Side-chain replacements in a minibinder for a CopG family regulator

The target is a bacterial CopG family transcriptional regulator.

Target sequence: MPIKKEKLRLAAITILVKDRQKHSADVNRILTENGHLIMARLGVNVQRHCVSNCTAMIVVAVEGTARNIAKITKQLNGLYGIAAKASVFA

Starting minibinder sequence: SDYTPEEEEAIRQALTLIILIAEGVAFKMLAKGIRRLGDIEVILDPETSSFTIEATSANPRLRRDVEEIVREAARRARERGVEIKALEIRFKPQ

The predicted pose of the binder on its target:
């Protein structure tokens, strides 16, 4: 059976950054290294009820193969204080 | 959890909106062949249920598309129970 060309998918990767003051730089590094797949970065800032150790929320819209998306998600989940989940739109 | 129940609800509502924006962005960029739209920040003031959407890198030809995406996302978020009493869209140059 010939090797099939992998299908490109559109997905959101939701990234929760525990204690954003300490850990956002690592997330930003991984996103920059994978910037060729990232269509947009969307940040969430909830202005009240977070006085310290705030969780930041980032959503990235990506275009890539299932393998590309899984790799980025795994890289993010390998970081301390980071939880990432991909949701495929199409 | 590091958050109160009220903070968790605000986070959930903001995430609902921003994921819907991300979906709209992805489909619009694919349809137009745009490689990168720029960055979008969703700012929620949970005491007033006010959302401000700050978009960077949008040129004048893309601003309408961003507005359409955000307005559609807000409509869908309201259908899902997100309280949006105010919605403002700001464009910042790249």
């Amino acid at each position: 059976m010939p090797i099939k060309k992998e299908k490109l998918r559109l997905a959101a990767i939701t990234i929760l950054v525990k204690d954003r003051q300490k850990h956002s730089a690592d997330v930003n590094r991984i996103l920059t290294e994978n910037g060729h797949l990232i269509m947009a970065r969307l940040g969430v800032n909830v202005q009240r009820h977070c006085v310290s150790n705030c969780t930041a929320m980032i959503v990235v819209a990506v275009e890539g193969t299932a393998r590309n998306i899984a790799k980025i998600t795994k890289q993010l989940n390998g970081l301390y204080g980071i939880a990432a989940k991909a949701s495929v739109f199409a | 959890s590091d958050y109160t129940p009220e903070e968790e609800e605000a986070i959930r509502q903001a995430l609902t909106l921003i994921i819907l924006i991300a979906e709209g962005v992805a489909f619009k960029m694919l349809a137009k062949g745009i490689r990168r739209l720029g960055d979008i920040e969703v700012i929620l003031d949970p005491e007033t249920s006010s959302f401000t959407i700050e978009a960077t890198s949008a040129n004048p030809r893309l601003r309408r598309d961003v507005e359409e995406i955000v307005r559609e996302a807000a409509r869908r978020a309201r259908e899902r129970g997100v309280e949006i009493k105010a919605l403002e869209i700001r464009f910042k140059p790249q």

All structures and binding effects described here are computed predictions, not laboratory measurements.

The first mutant changes binder alanine 22 to isoleucine and phenylalanine 27 to tryptophan, and the calculation disfavors it. In the binder's first helix, Ile22 presses against target Leu42, Val59, Ala61 and Phe89, which alanine only grazes. Trp27 keeps target Leu10 and Ala90 but loses Phe89. Either larger side chain could be at fault, and the starting design remains the current lead.

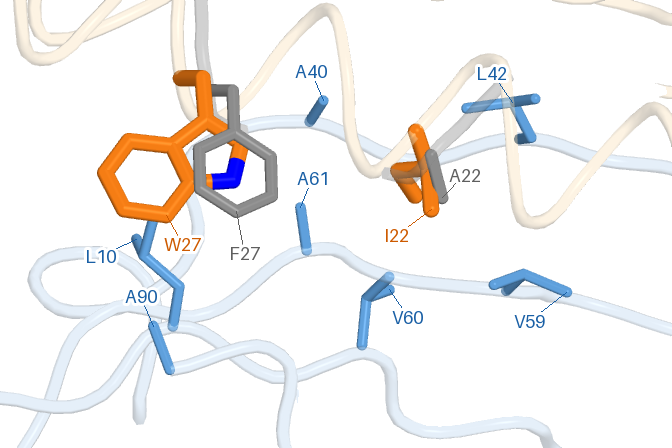
Alanine 22 to isoleucine and phenylalanine 27 to tryptophan, with old side chains gray, new ones orange, and target residues, including Leu10, Leu42 and Val59, blue. Throughout, dashed lines are the polar contacts of just the one model drawn; the text follows the consensus of the predictions, so the two can differ.

With binder isoleucine 21 changed to methionine and isoleucine 40 to tyrosine, the modelled interaction gets much weaker. Both isoleucines, one on the helix and one on the first strand, rest against target Leu42. The backbone of binder Ile40 also hydrogen bonds to target Arg41 and Gly43. The mutant cannot be placed reliably, so crowding around target Leu42 is only a guess.

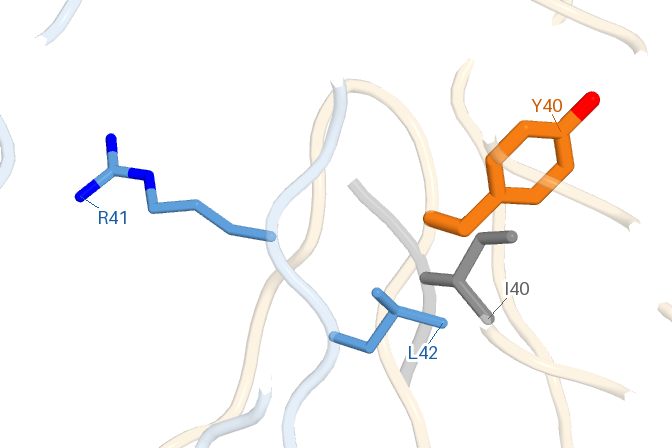
Isoleucine 40 to tyrosine, overlaid on the current lead's pose beside target Arg41 and Leu42.

Changing binder aspartate 2 to glutamine and isoleucine 43 to threonine leaves predicted binding about the same. Loop position 2 has no lasting target contact either way. Strand position 43 trades target Gln47 for Asn45, which also gains a hydrogen bond from binder Glu41. The trade appears even, and neither replacement is kept.

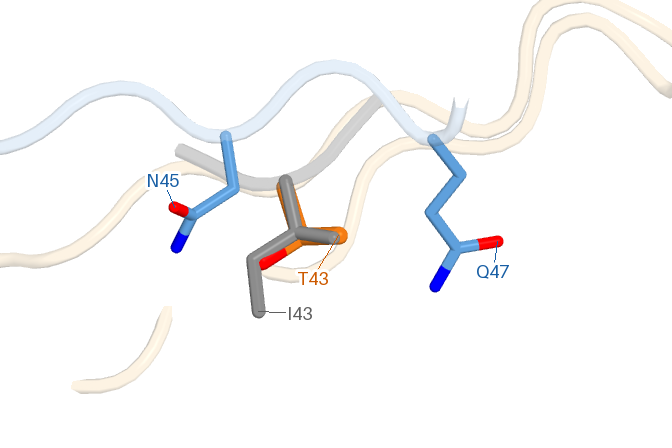
Isoleucine 43 to threonine, with target Asn45 and Gln47.

A mutant taking binder isoleucine 40 to glutamine and isoleucine 43 to asparagine is expected to be a much weaker binder. The original side chains touch target Leu42 and Gln47 respectively, and no dependable complex emerges without them. Since position 43 has accepted polar threonine, the lost hydrophobic side chain at 40 is the likelier cause.

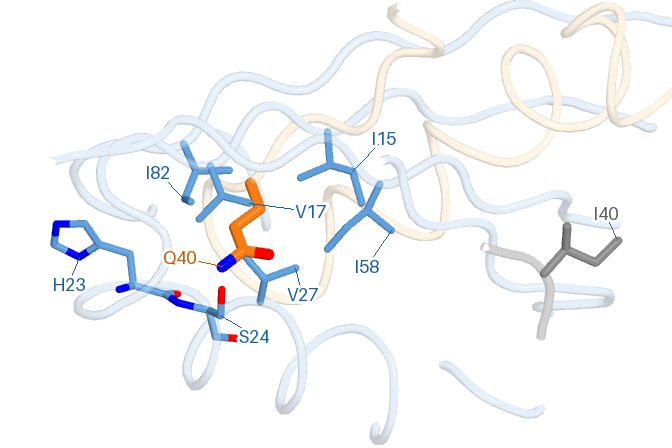
Isoleucine 40 to glutamine, overlaid on the current lead's pose, with target residues including Ile15, Val17 and Ile58.

The calculation strongly disfavors changing binder isoleucine 18 to tyrosine together with glutamate 23 to isoleucine. From the helix, Ile18 lies across target Leu42, Gly43 and Val44, while Glu23 leans on target Phe89. The mutant's placement is uncertain. A tyrosine ring may be too bulky so close to the target strand, though losing the glutamate could matter too.

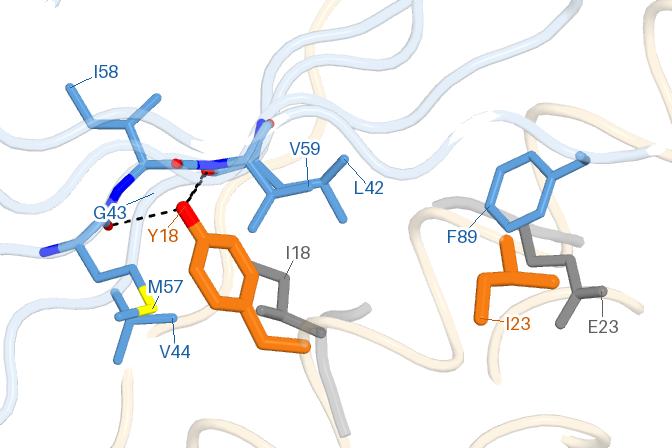
Isoleucine 18 to tyrosine and glutamate 23 to isoleucine, near target Leu42, Gly43, Val44 and Phe89.

When binder tyrosine 3 goes to asparagine and alanine 22 to isoleucine, the modelled interaction weakens sharply. Binder Tyr3 reaches from a loop to target Cys50 and Thr55, hydrogen bonding to the latter's backbone. The new contacts cannot be assigned with confidence. Binder Ile22 has now appeared in two disfavored mutants, which suggests limited room there without proving it.

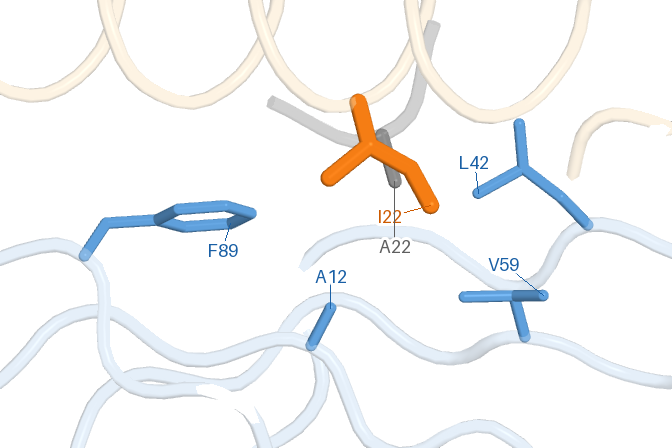
Alanine 22 to isoleucine, among target Ala12, Leu42, Val59 and Phe89.

Replacing binder leucine 37 with proline and isoleucine 40 with asparagine gives a much weaker predicted binder. In the current lead, the backbone of loop residue Leu37 hydrogen bonds to target Met39, extending the pairing between binder and target strands. The mutant finds no convincing position. Proline lacks an amide hydrogen and could disturb that pairing, while asparagine is a poor match for target Leu42.

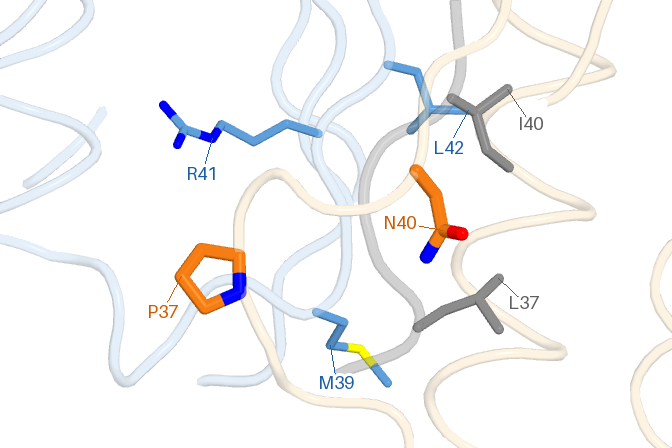
Leucine 37 to proline and isoleucine 40 to asparagine, overlaid on the current lead's pose by target Met39, Arg41 and Leu42.

Binder isoleucine 21 to methionine, this time with isoleucine 40 to glycine, is heavily disfavored by the calculation. Both original side chains meet target Leu42, and the mutant has no trustworthy bound arrangement. Glycine removes a side chain and tends to destabilize strands, which may explain the result, although the methionine's share is unknown.

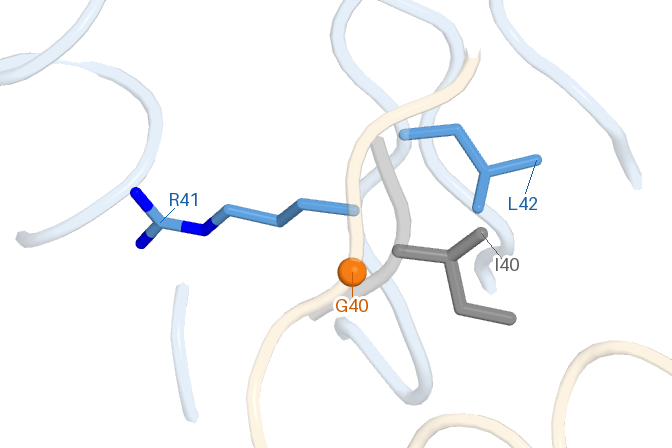
Isoleucine 40 to glycine, next to target Arg41 and Leu42.

Changing binder alanine 26 to valine and leucine 30 to aspartate makes the modelled interaction stronger. On the helix, Val26 keeps target Leu10 and Phe89 and adds Met39 and Ala61, while binder Leu37 picks up target Ala40. Asp30 touches target Leu10 as leucine does, but puts a negative charge near target Glu63. That would normally be a cost, yet the two replacements cannot be judged separately here. This mutant becomes the current lead.

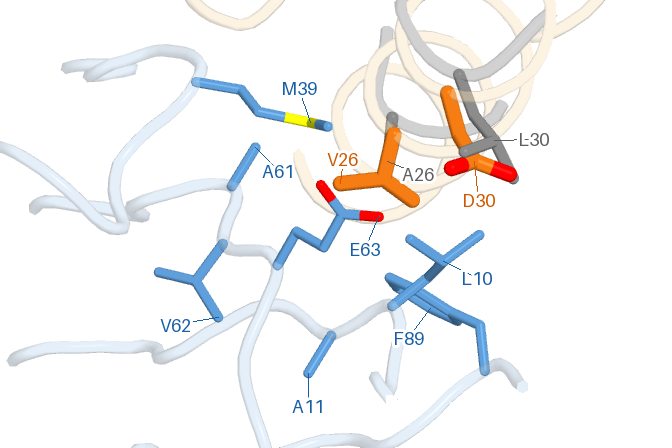
Alanine 26 to valine and leucine 30 to aspartate, with target Leu10, Met39, Ala61, Glu63 and Phe89.

From this lead, binder isoleucine 21 to lysine plus leucine 44 to methionine is expected to bind far more weakly. Ile21 covers target Leu42, and the backbone of strand residue Leu44 pairs with target Asn45 and Gln47. Where the mutant sits is unclear. Putting a charge against a hydrophobic target residue seems more damaging than the conservative change at 44.

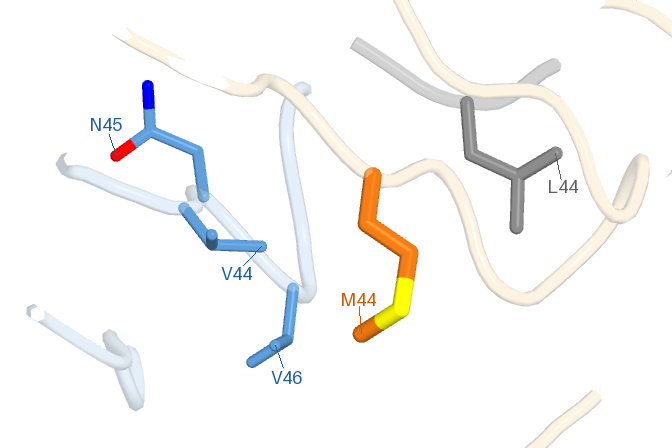
Leucine 44 to methionine, alongside target Val44, Asn45 and Val46.

Taking binder phenylalanine 27 to glutamine and isoleucine 43 to threonine greatly weakens the modelled interaction. The Phe27 ring contacts target Leu10, Phe89 and Ala90, whereas glutamine holds on to nothing consistently. Thr43 again shifts from target Gln47 to Asn45. Because the same threonine appears in an earlier neutral mutant, the missing aromatic ring is the probable cause.

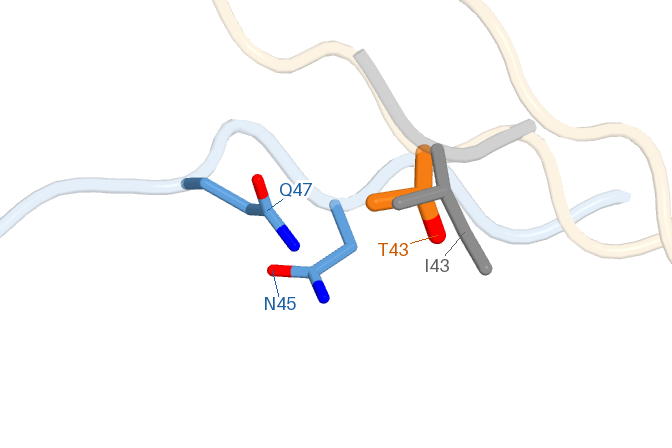
Isoleucine 43 to threonine, beside target Asn45 and Gln47.

The mutant with binder alanine 14 changed to isoleucine and isoleucine 18 to asparagine is disfavored by the calculation. On the helix, Ile14 settles against target Val44, Asn45 and Val46, a stretch that alanine only skims. Asn18 keeps target Val44 and Val59 but loses Leu42 and Gly43, and binder Arg35 loses its hydrogen bond to the backbone of target His36. A polar amide in hydrophobic surroundings may be costly, or the bulk at 14 may shift the helix.

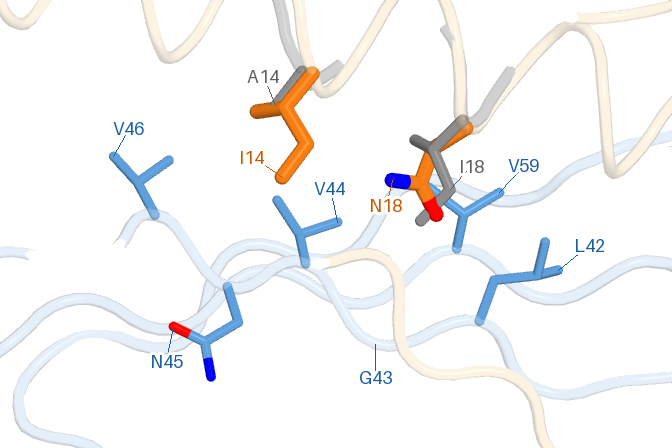
Alanine 14 to isoleucine and isoleucine 18 to asparagine, with target Leu42 through Val46 and Val59.

Returning binder valine 26 to alanine while changing serine 57 to leucine is favored by the calculation. Ala26 retains target Leu10 and Phe89 but gives up Met39 and Ala61, and binder Tyr3 loses a hydrogen bond to target Thr55. Loop position 57 makes no persistent target contact before or after. The contacts do not explain the gain, which also casts doubt on crediting valine earlier. This is now the current lead, carrying Asp30 and Leu57.

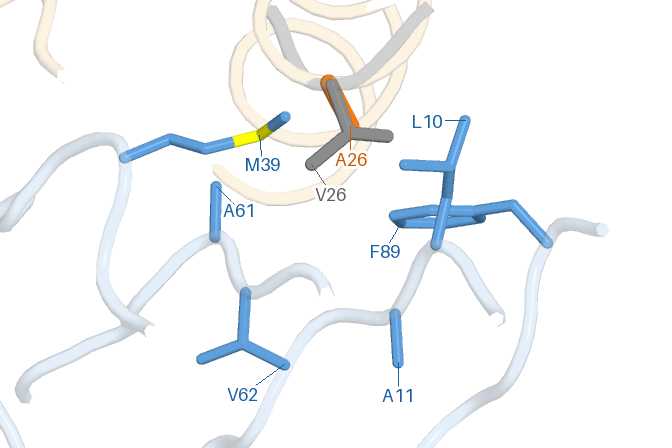
Valine 26 to alanine, facing target Leu10, Met39, Ala61 and Phe89.

With binder glutamate 23 changed to aspartate and glutamate 47 to arginine, a much weaker binder is expected. Glu23 lies against target Phe89, and loop residue Glu47 forms a salt bridge with target Arg48. No reliable complex is predicted for the mutant. The charge reversal plausibly turns attraction into repulsion, and the shorter aspartate may also fall short of the target's ring.

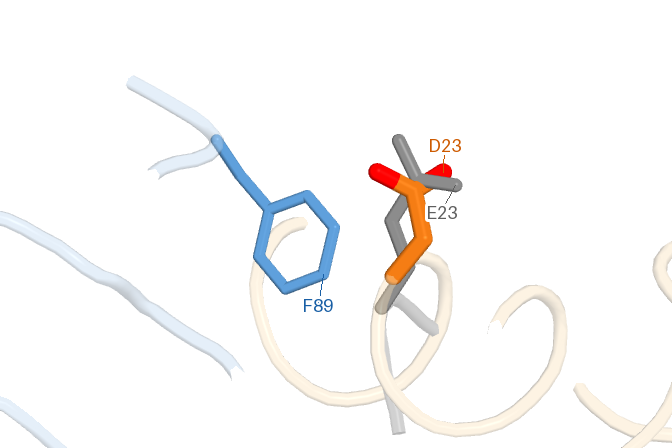
Glutamate 23 to aspartate, beside target Phe89.

When binder isoleucine 18 goes to alanine and isoleucine 19 to glutamate, the modelled interaction gets stronger. Ile18 sits firmly on the target strand, whereas Ala18 only brushes target Leu42, Val44 and Val59. Its helix neighbor does the opposite: Ile19 hardly reaches target Thr14 and Phe89, but Glu19 hydrogen bonds to Thr14 and rests against Val59.

Elsewhere, binder Tyr3 regains its hydrogen bond to target Thr55 and binder Leu15 reaches target Val44, while binder Ile11 loses target Val46. The new polar contact may help, and a smaller residue at 18 may let the helix settle differently. Neither effect is isolated, and both replacements pass into the current lead.

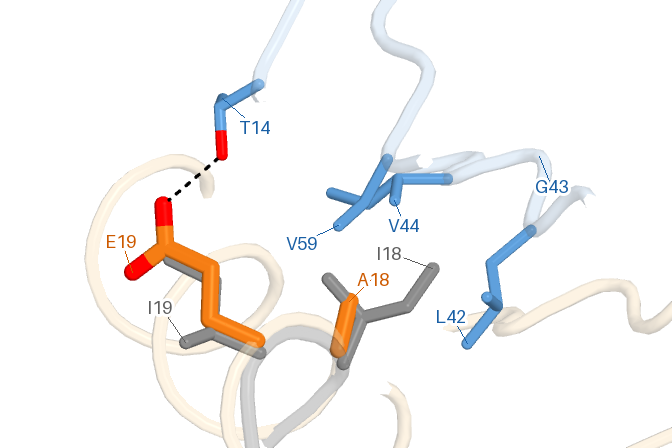
Isoleucine 18 to alanine and isoleucine 19 to glutamate, with target Thr14, Leu42, Val44 and Val59.

The calculation is roughly indifferent to changing binder aspartate 30 to alanine and aspartate 39 to leucine. Ala30 keeps target Leu10 and removes the like charge near target Glu63. On the strand, Leu39 makes fuller contact with target Arg41 than aspartate does, but binder Ala26 loses target Phe89. These effects may cancel, and the current lead stands.

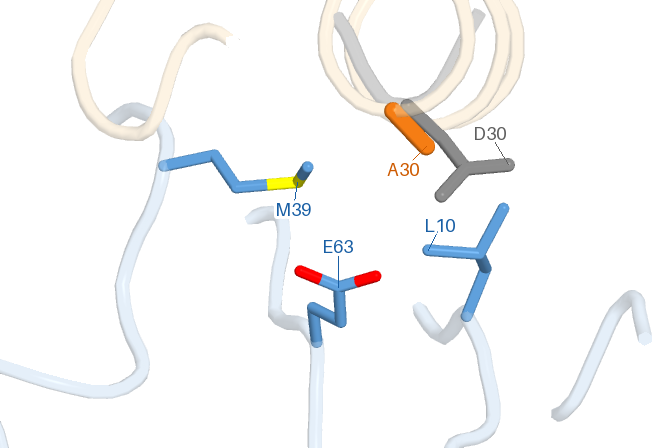
Aspartate 30 to alanine, near target Leu10, Met39 and Glu63.

Binder tyrosine 3 to leucine with leucine 44 to tyrosine leaves the modelled interaction essentially unchanged. Leu3 loses the hydrogen bonds to target Thr55 and keeps only a glancing contact with target Arg48. Tyr44 preserves the backbone pairing with target Asn45 and Gln47 and the contact with Val46. Both positions seem to have some latitude, unless one change offsets the other. Neither is carried forward.

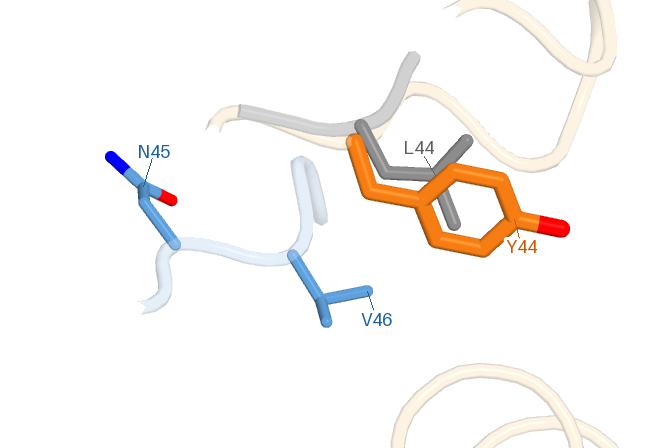
Leucine 44 to tyrosine, next to target Asn45 and Val46.

The best design overall differs from the start by isoleucine 18 to alanine, isoleucine 19 to glutamate, leucine 30 to aspartate and serine 57 to leucine. It is expected to be a much stronger binder than the start, and its interface is predicted with confidence.

Its sequence: SDYTPEEEEAIRQALTLAELIAEGVAFKMDAKGIRRLGDIEVILDPETSSFTIEATLANPRLRRDVEEIVREAARRARERGVEIKALEIRFKPQ

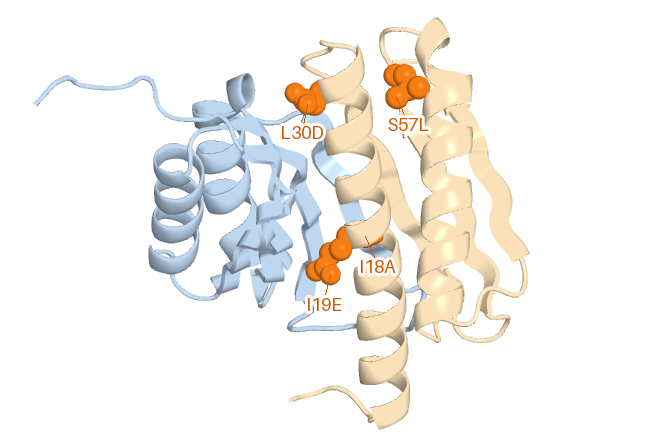
The whole complex, with the target pale blue, the binder pale orange, and side chains that differ from the start as orange spheres.

The predictions favor a binder that pairs a strand with the target's strand and lays a helix over the adjoining hydrophobic surface. Binder positions 37, 38, 40, 42 and 44 supply the backbone hydrogen bonds, running from target Met39 to Gln47. The side chains most worth keeping appear to be binder Ile21 and Ile40 around target Leu42, and binder Phe27 against target Leu10, Phe89 and Ala90. Binder Ile11 and Leu15 cover target Met57, though neither is varied here.

Along the binder helix, the favored combination has small residues at 14, 18, 22 and 26, a glutamate at 19 that can hydrogen bond to target Thr14, and another at 23 beside target Phe89. Binder positions 3, 30, 43 and 44 accept some variety. The calculation disfavors mutants containing tyrosine, glycine or a polar amide at 40, methionine or lysine at 21, glutamine or tryptophan at 27, proline at 37, or arginine at 47 near target Arg48. Added bulk at 14, 18 or 22 also appears only in disfavored mutants, even where it adds contacts. Because the replacements come in pairs, each of these single-position preferences remains an inference.